Interviewer: What surface of the target does the binder cover?

Designer: The target is an N-acetyltransferase from Bacteroidota. The binder, a 65-residue minibinder, lies across several strands and their neighbouring loops, where hydrophobic side chains sit among charged ones. All structures and effects on binding here are computed, not measured, and may be mistaken.

Interviewer: The target's sequence is MAKTSTPAPAELTELPLMDEKTTRQFVLKVGDQRARIEYDHQGDRIFLTRTDVPKQLADCDAHRVLTEKTLSHVEAQKLKLIPLCPKVKDFLRQNPAWQRLLLKGVQLR

The starting binder is SRAERLRRLLRILRRLFDDAVDALDEVNAMPEGEEQRRMRRAIIRIIIRIWREIDEVERELARQQ

Predicted starting complex, target first:
């Protein structure tokens, strides 16, 4: 199976974040692959519960773009963030400006 | 006092929350499959239930102050 070139970050950034409410996940569709973050929305709080980035997308910025778009959406919706997913927690540790979204008292363990 | 009782409850709930998150980490390390997915759904429901109780206790504490 022939490998296509890695998508440029700008190409990924232009992709829409899809909010699939019936399955409670945010999806970035890259070609025929789906990078996704599962969530549970409770009032003014949102739990991010699992991240699934196919290994076909591991060599590109799909995880970063998906996570940034998700956090931007959370901010735009004025939701307070509770990350349960290790990948989202790692992203927040590496990008501390986004920690402003955390519900008061939530710690990144 | 009522506030002290609420603080004790909050400490218990926070410990339960931490334990449940540790359990979720263990479930996420299991082989992918139906059993893992079932267990993940169950533990996430438990985590969210505990968080909602923590939230209510914190709101009540705020009213006591």
């Amino acid at each position: 199976m022939a490998k296509t070139s890695t998508p440029a970050p700008a190409e990924l950034t232009e992709l829409p974040l899809m909010d699939e409410k019936t399955t409670r996940q945010f999806v970035l569709k890259v070609g025929d692959q789906r990078a996704r973050i599962e969530y549970d929305h409770q009032g003014d709080r949102i739990f991010l519960t699992r991240t699934d980035v196919p290994k076909q997308l591991a060599d590109c910025d799909a995880h970063r773009v998906l996570t940034e778009k998700t956090l931007s959406h959370v901010e735009a919706q004025k939701l307070k963030l509770i990350p349960l997913c290790p990948k989202v927690k790692d992203f927040l540790r590496q990008n501390p400006a986004w920690q402003r979204l955390l519900l008061k008292g939530v710690q990144l363990r | 006092s009522r506030a002290e009782r609420l603080r004790r409850l909050l400490r218990i709930l926070r410990r339960l929350f931490d334990d449940a998150v540790d359990a979720l980490d263990e479930v996420n390390a299991m082989p992918e499959g139906e059993e893992q997915r079932r267990m993940r759904r169950a533990i996430i429901r438990i985590i969210i239930r505990i968080w909602r109780e923590i939230d209510e206790v914190e709101r009540e504490l705020a009213r006591q102050q």

Each mutant is compared with the incumbent, the best design so far. Take D18->N, in the binder's first helix, where the aspartate has no steady contact with the target. Is this mutant worse at binding?

Designer: No, it is predicted to be equivalent. The asparagine rests against target R109, but with no steady interaction to lose, removing the charge seems to cost little. The starting design stays.

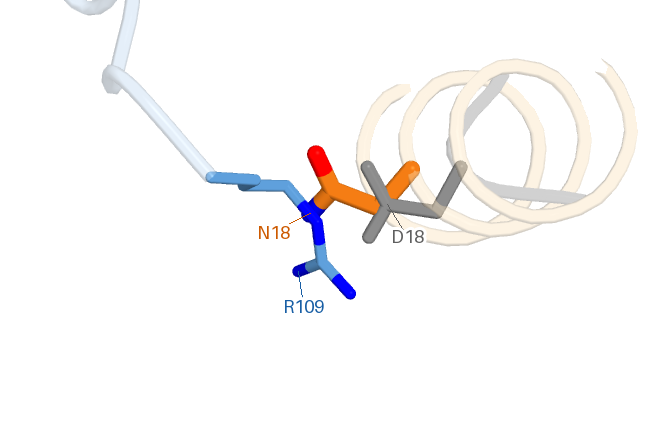
Binder change D18->N beside target R109, with the old side chain gray, the new one orange and target residues blue. Only one of the repeated predictions is pictured each time, with dashes for its possible hydrogen bonds; the text follows the consensus of the predictions, so the two can differ.

Interviewer: In the second helix, I44 packs against target T49. Is it correct to say that I44->V outperforms the incumbent?

Designer: Correct, according to the prediction. Valine keeps that contact with one carbon fewer. Elsewhere, binder N28 gains a hydrogen bond to the backbone of target T49, and binder E32 forms a salt bridge with target R50, though it also nears the like-charged target D52. The smaller side chain may let the helices settle more snugly. This mutant becomes the incumbent.

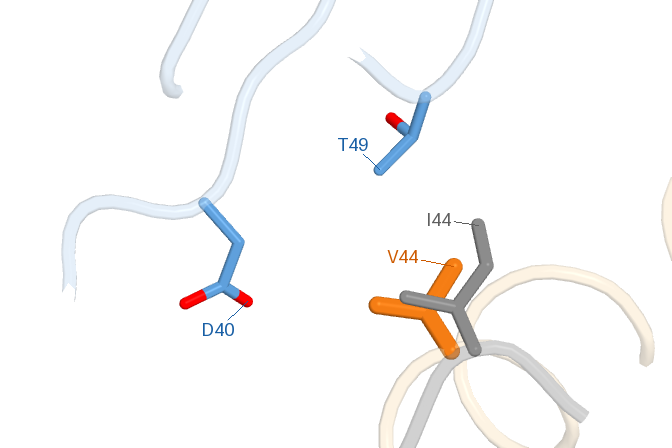
Binder change I44->V with target D40 and T49.

Interviewer: R41, also in the second helix, has no steady partner on the target. What's R41->N likely to do to binding?

Designer: Likely diminish it. The asparagine only grazes target R24, and binder D22 gains a salt bridge with target R109. Those contacts don't explain the loss, though asparagine is generally less comfortable in a helix than arginine.

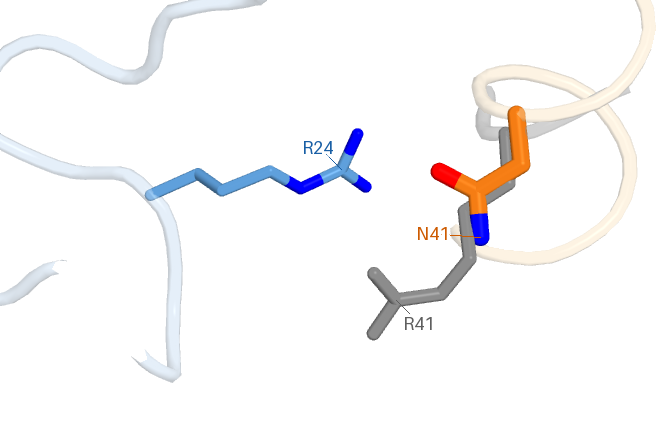
Binder change R41->N with target R24.

Interviewer: Binder I47 leans on target L84. Where does the I47->F mutant land relative to the incumbent?

Designer: Below it, in the prediction. The ring still meets L84, but binder N28 loses its hydrogen bond and binder R40 loses a salt bridge with target E38. A new bridge from binder D25 to target K89 apparently doesn't compensate. The extra bulk may disturb the fit nearby.

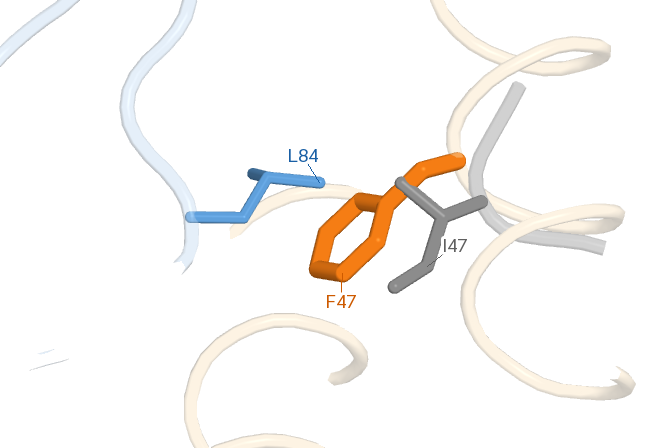
Binder change I47->F with target L84.

Interviewer: In the incumbent, binder D18 now packs against target R109 and forms a salt bridge with it. Characterise the effect of D18->N in this setting.

Designer: Unfavourable: predicted binding suffers. Asparagine still touches R109 but cannot pair with its charge. Binder D22 and D25 gain salt bridges, while N28's hydrogen bond and R40's bridge disappear. The same change was harmless earlier, probably because the aspartate then had no partner.

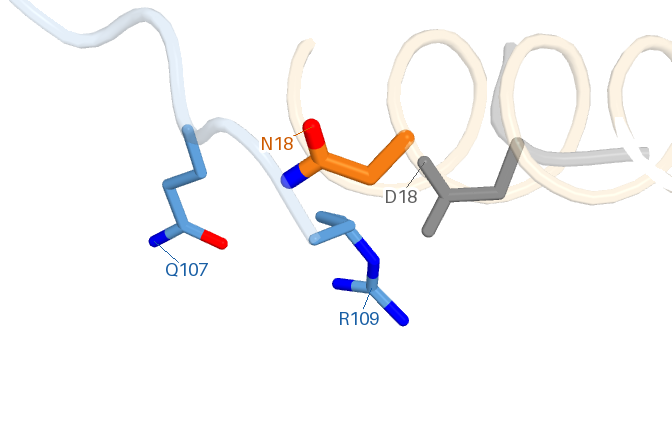
Binder change D18->N with target Q107 and R109.

Interviewer: L24, in the first helix, packs against target L84. Is the L24->Q mutant worse at binding?

Designer: Yes, it is predicted to be far worse. Glutamine hydrogen-bonds to the backbone of L84, but the binder shifts, losing D18's hold on target R109 and N28's bond to target T49. A polar amide appears to be a poor substitute for leucine against leucine.

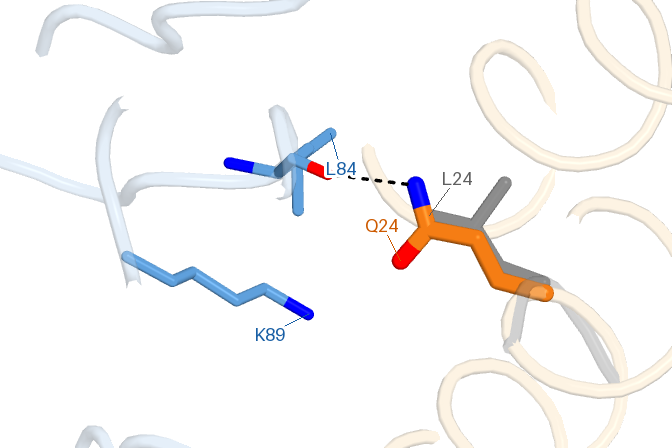
Binder change L24->Q with target L84 and K89, the old binder laid onto the new pose.

Interviewer: Binder N28 has that hydrogen bond to the backbone of target T49, and also touches target R50. Would it be correct to say N28->T outperforms the incumbent?

Designer: Incorrect; it is expected to underperform. Threonine sits against target P86 instead, the pose moves, and binder E32 loses its bridge to R50. Binder R37 also comes near R50, positive against positive. Threonine may give up asparagine's bond while offering too little surface in exchange.

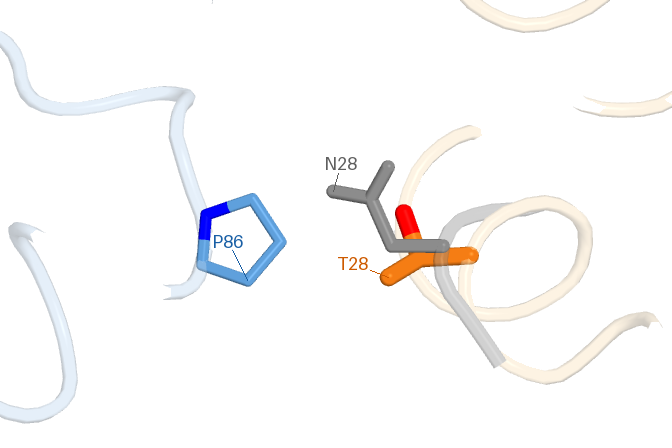
Binder change N28->T with target P86, the old binder laid onto the new pose.

Interviewer: F17, in the first helix, rests on target L84. What's F17->Y likely to do?

Designer: Likely nothing. Tyrosine just brushes target I82, L84 and V106. Binder D22 gains a bridge to target R109, while D18's packing there and N28's hydrogen bond go, so gains and losses may cancel. The incumbent keeps its phenylalanine.

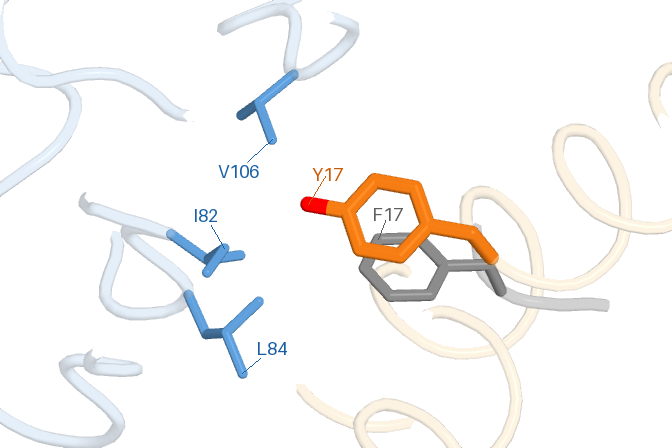
Binder change F17->Y with target I82, L84 and V106.

Interviewer: Binder R40 bridges to target E38 and packs against target R50, despite their like charges. Where does R40->P land?

Designer: Below the incumbent, as modelled. Proline makes no steady contact, and the binder shifts. Losing the salt bridge probably hurts, and proline lacks the backbone hydrogen that a helix needs. This mutant can't separate those two costs.

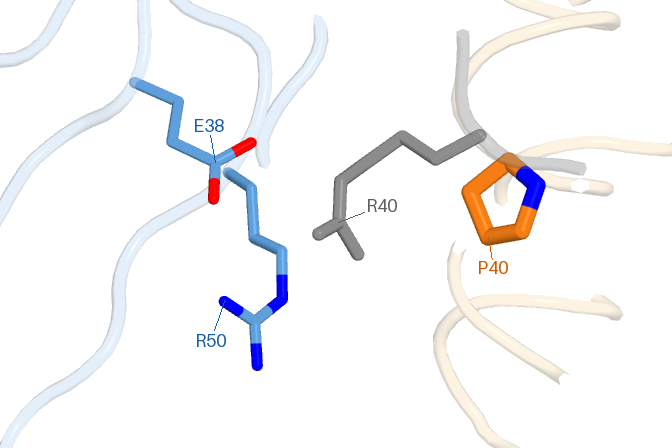
Binder change R40->P with target E38 and R50.

Interviewer: Back to binder D18, with its salt bridge to target R109. How would you characterise D18->V?

Designer: Unfavourable, by prediction. Valine packs against R109, its backbone hydrogen-bonds to that residue, and binder D22 picks up a bridge there, yet the design falls behind. Together with the asparagine result, that suggests the negative charge at position 18 matters in this incumbent.

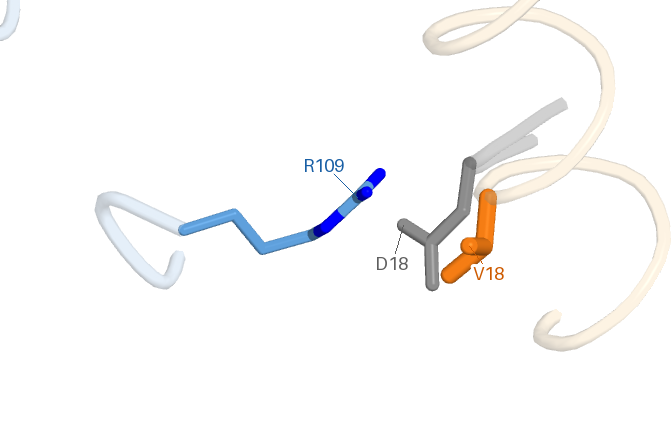
Binder change D18->V with target R109.

Interviewer: R37, in the second helix, makes no lasting contact with the target. Is the R37->E mutant worse at binding?

Designer: No, it comes out equivalent in the prediction. The glutamate bridges to target R50, but binder E32 loses its own bridge to that arginine as the pose shifts and other contacts reshuffle. It looks like one acid replacing another, and the change is not kept.

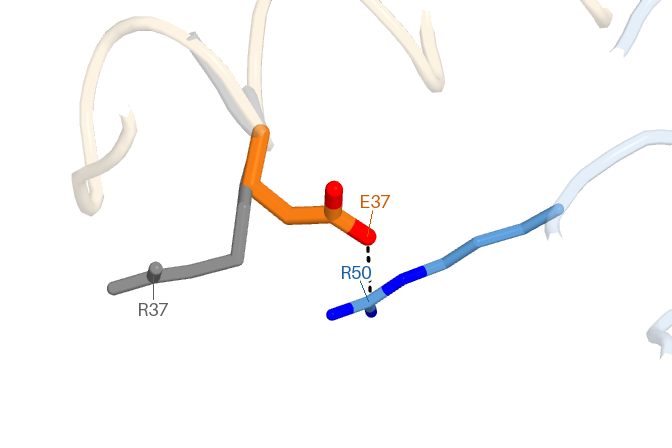
Binder change R37->E with target R50, the old binder laid onto the new pose.

Interviewer: Binder V44 sits against target T49. Is it correct that V44->T outperforms the incumbent?

Designer: Incorrect; it is predicted to underperform by a wide margin. Threonine has nearly valine's shape and still touches T49, so the contacts alone don't account for it. But a hydroxyl replaces a methyl, and burying a hydroxyl without a good partner is costly. Isoleucine, valine and threonine together suggest that this spot wants something small and nonpolar.

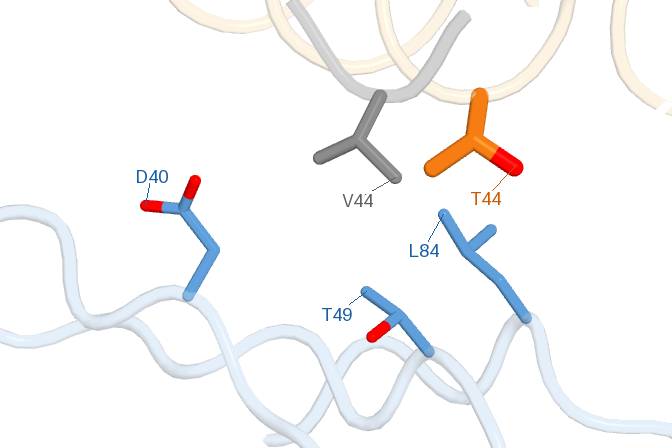
Binder change V44->T with target D40, T49 and L84.

Interviewer: Further along the second helix, D55 forms a salt bridge with target R45. What's D55->N likely to do to binding?

Designer: Likely weaken it. Asparagine has no steady contact, and nothing else notably changes. Since the two side chains are almost the same size, the lost charge is the most plausible cause.

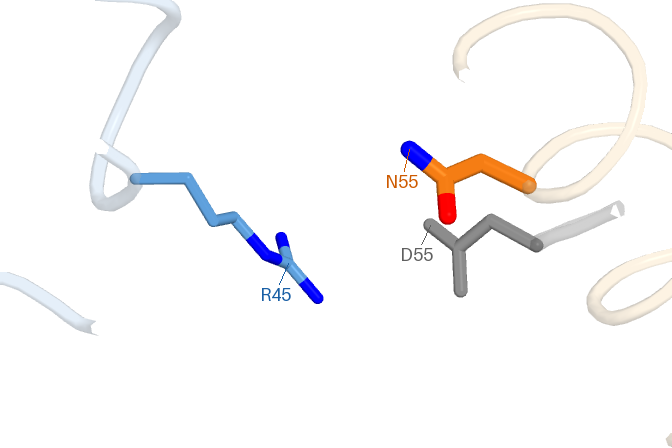
Binder change D55->N with target R45.

Interviewer: One turn back, binder W51 packs against target F47 and L103. Where does W51->D land relative to the incumbent?

Designer: Far above it, in the prediction. Aspartate keeps the contact with F47 and adds a salt bridge to target R45, which binder D55 now packs against too. Binder D25 bridges to target K89, and binder N28 moves from the target's T49 backbone to P86, while binder R40 loses its bridge. A second acid beside R45 seems worth more than the large ring, although shedding bulk may also help. The new incumbent carries I44->V + W51->D.

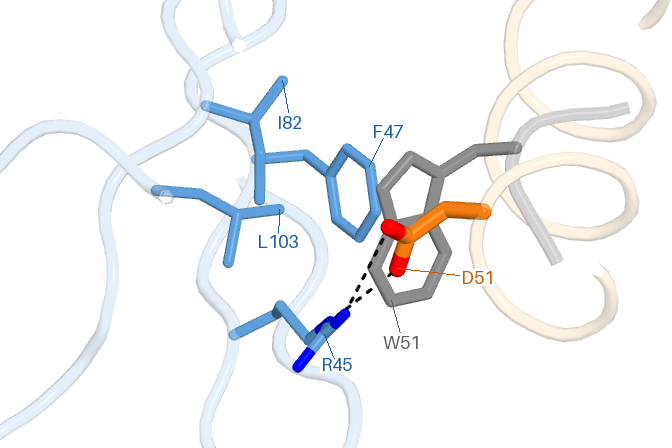
Binder change W51->D with target R45, F47, I82 and L103.

Interviewer: In this incumbent, D22 of the first helix has a salt bridge with target R109. Characterise the effect of D22->H.

Designer: Unfavourable: computed binding drops. Histidine finds no steady partner, and the binder shifts. Its F17 reaches target L103 and G105, but its I47 leaves target L84 and its I48 leaves target D40. The bridge may have been holding the pose in place.

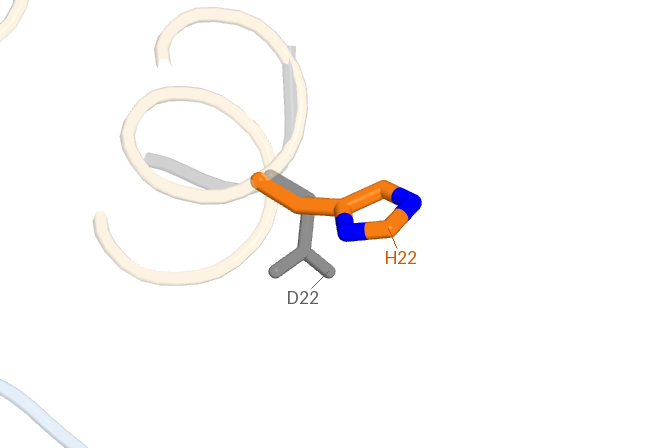
Binder change D22->H, with the old binder laid onto the new pose and no target residue close enough to draw.

Interviewer: And D22->N, replacing that same bridging aspartate with its amide? Is it worse at binding?

Designer: Yes, it is predicted to be worse. Asparagine touches target R109 and hydrogen-bonds to it, yet the pose shifts, with the same packing losses as for histidine. Both results suggest that this position needs a negative charge, and that a hydrogen bond is not enough.

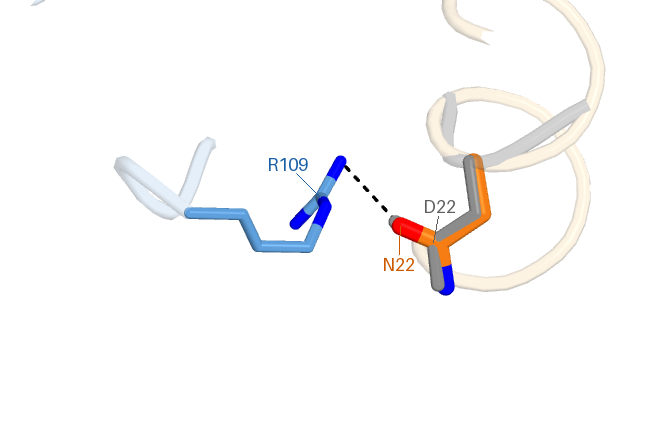
Binder change D22->N with target R109, the old binder laid onto the new pose.

Interviewer: Binder F17 now only skims target I82. Is it correct to say F17->Y outperforms this incumbent?

Designer: Incorrect; here it is expected to underperform. Tyrosine lightly touches target I82 and L84. The backbone of binder D18 gains a hydrogen bond to target R109, but binder D25 loses its bridge to target K89, which may explain the drop. In neither setting does the added hydroxyl appear to help.

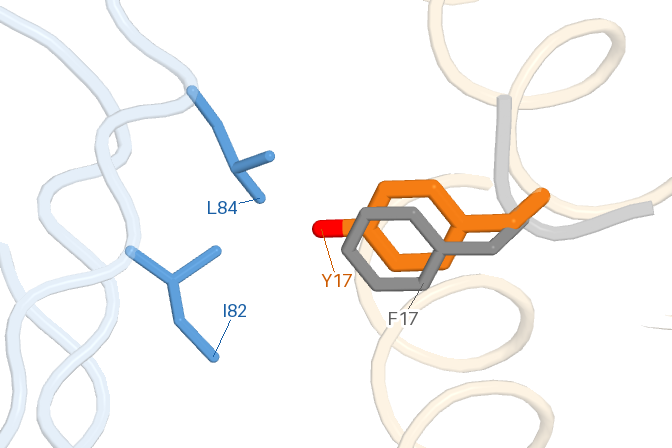
Binder change F17->Y with target I82 and L84.

Interviewer: R52, in the second helix, hydrogen-bonds to target Q42. What's R52->M likely to do?

Designer: Likely diminish binding. Methionine is long and flexible like arginine, but cannot donate that hydrogen bond and makes no steady contact. Binder D51 packs against target R45, which apparently doesn't make up for it.

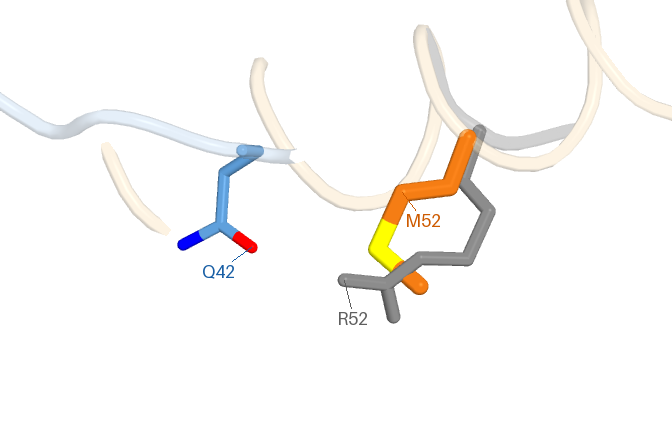
Binder change R52->M with target Q42.

Interviewer: Binder N28 currently rests against target P86. Where does N28->F land?

Designer: Above the incumbent, as predicted. Phenylalanine covers both C85 and P86 on the target, and binder R40 regains its bridge to target E38. Aromatic rings often pack well against proline, and this one offers a broad nonpolar face that threonine lacked. Asparagine had also already lost its backbone hydrogen bond, so there was probably little to give up. This change is kept.

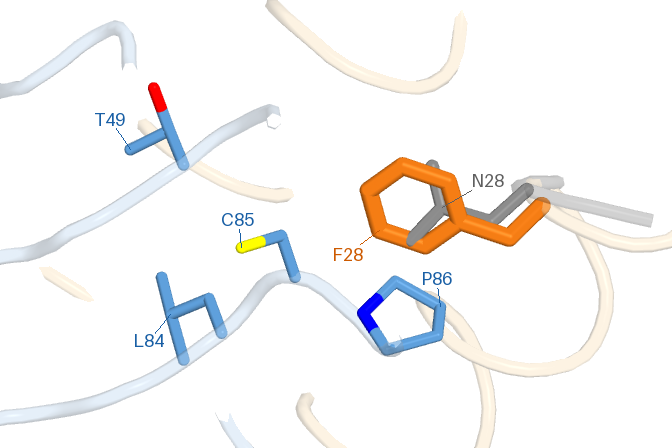
Binder change N28->F with target T49, L84, C85 and P86.

Interviewer: Which design is best overall?

Designer: The one with I44->V + W51->D + N28->F. It is predicted to bind far better than the start, and its interface is modelled with confidence.

Its sequence is SRAERLRRLLRILRRLFDDAVDALDEVFAMPEGEEQRRMRRAIVRIIIRIDREIDEVERELARQQ

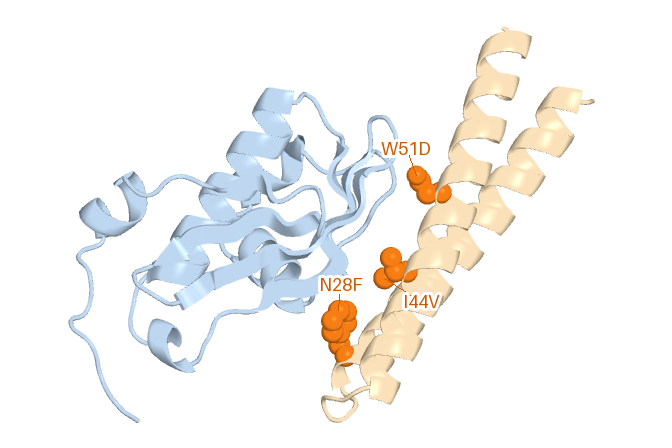
The final complex, with the target pale blue, the binder pale orange and the side chains that differ from the start as orange spheres.

Interviewer: So what does this target want from a binder?

Designer: The predictions favour a nonpolar centre with matched charges around it. Binder L24, V44 and I47 gather on target L84, with V44 also on target T49. Binder I47 and I48 cover target F47, binder F28 lies over target C85 and P86, and binder F17 meets target V106. Size matters: valine is favoured at 44, isoleucine over phenylalanine at 47, and an aromatic ring at 28.

Around that centre, they favour acids facing the target's basic residues: binder D51 and D55 at R45, D22 at R109, and D25 at K89. Arginine is favoured at binder position 40, opposite target E38, and at 52, where it can reach target Q42.

They argue against polar side chains at 24 or 44, proline at 40, and neutralising an acid that holds a salt bridge. Even R41, with no steady contact, seems better left alone. And since D18->N and F17->Y each fare differently in different incumbents, a change is best judged against the contacts of the design it is made in.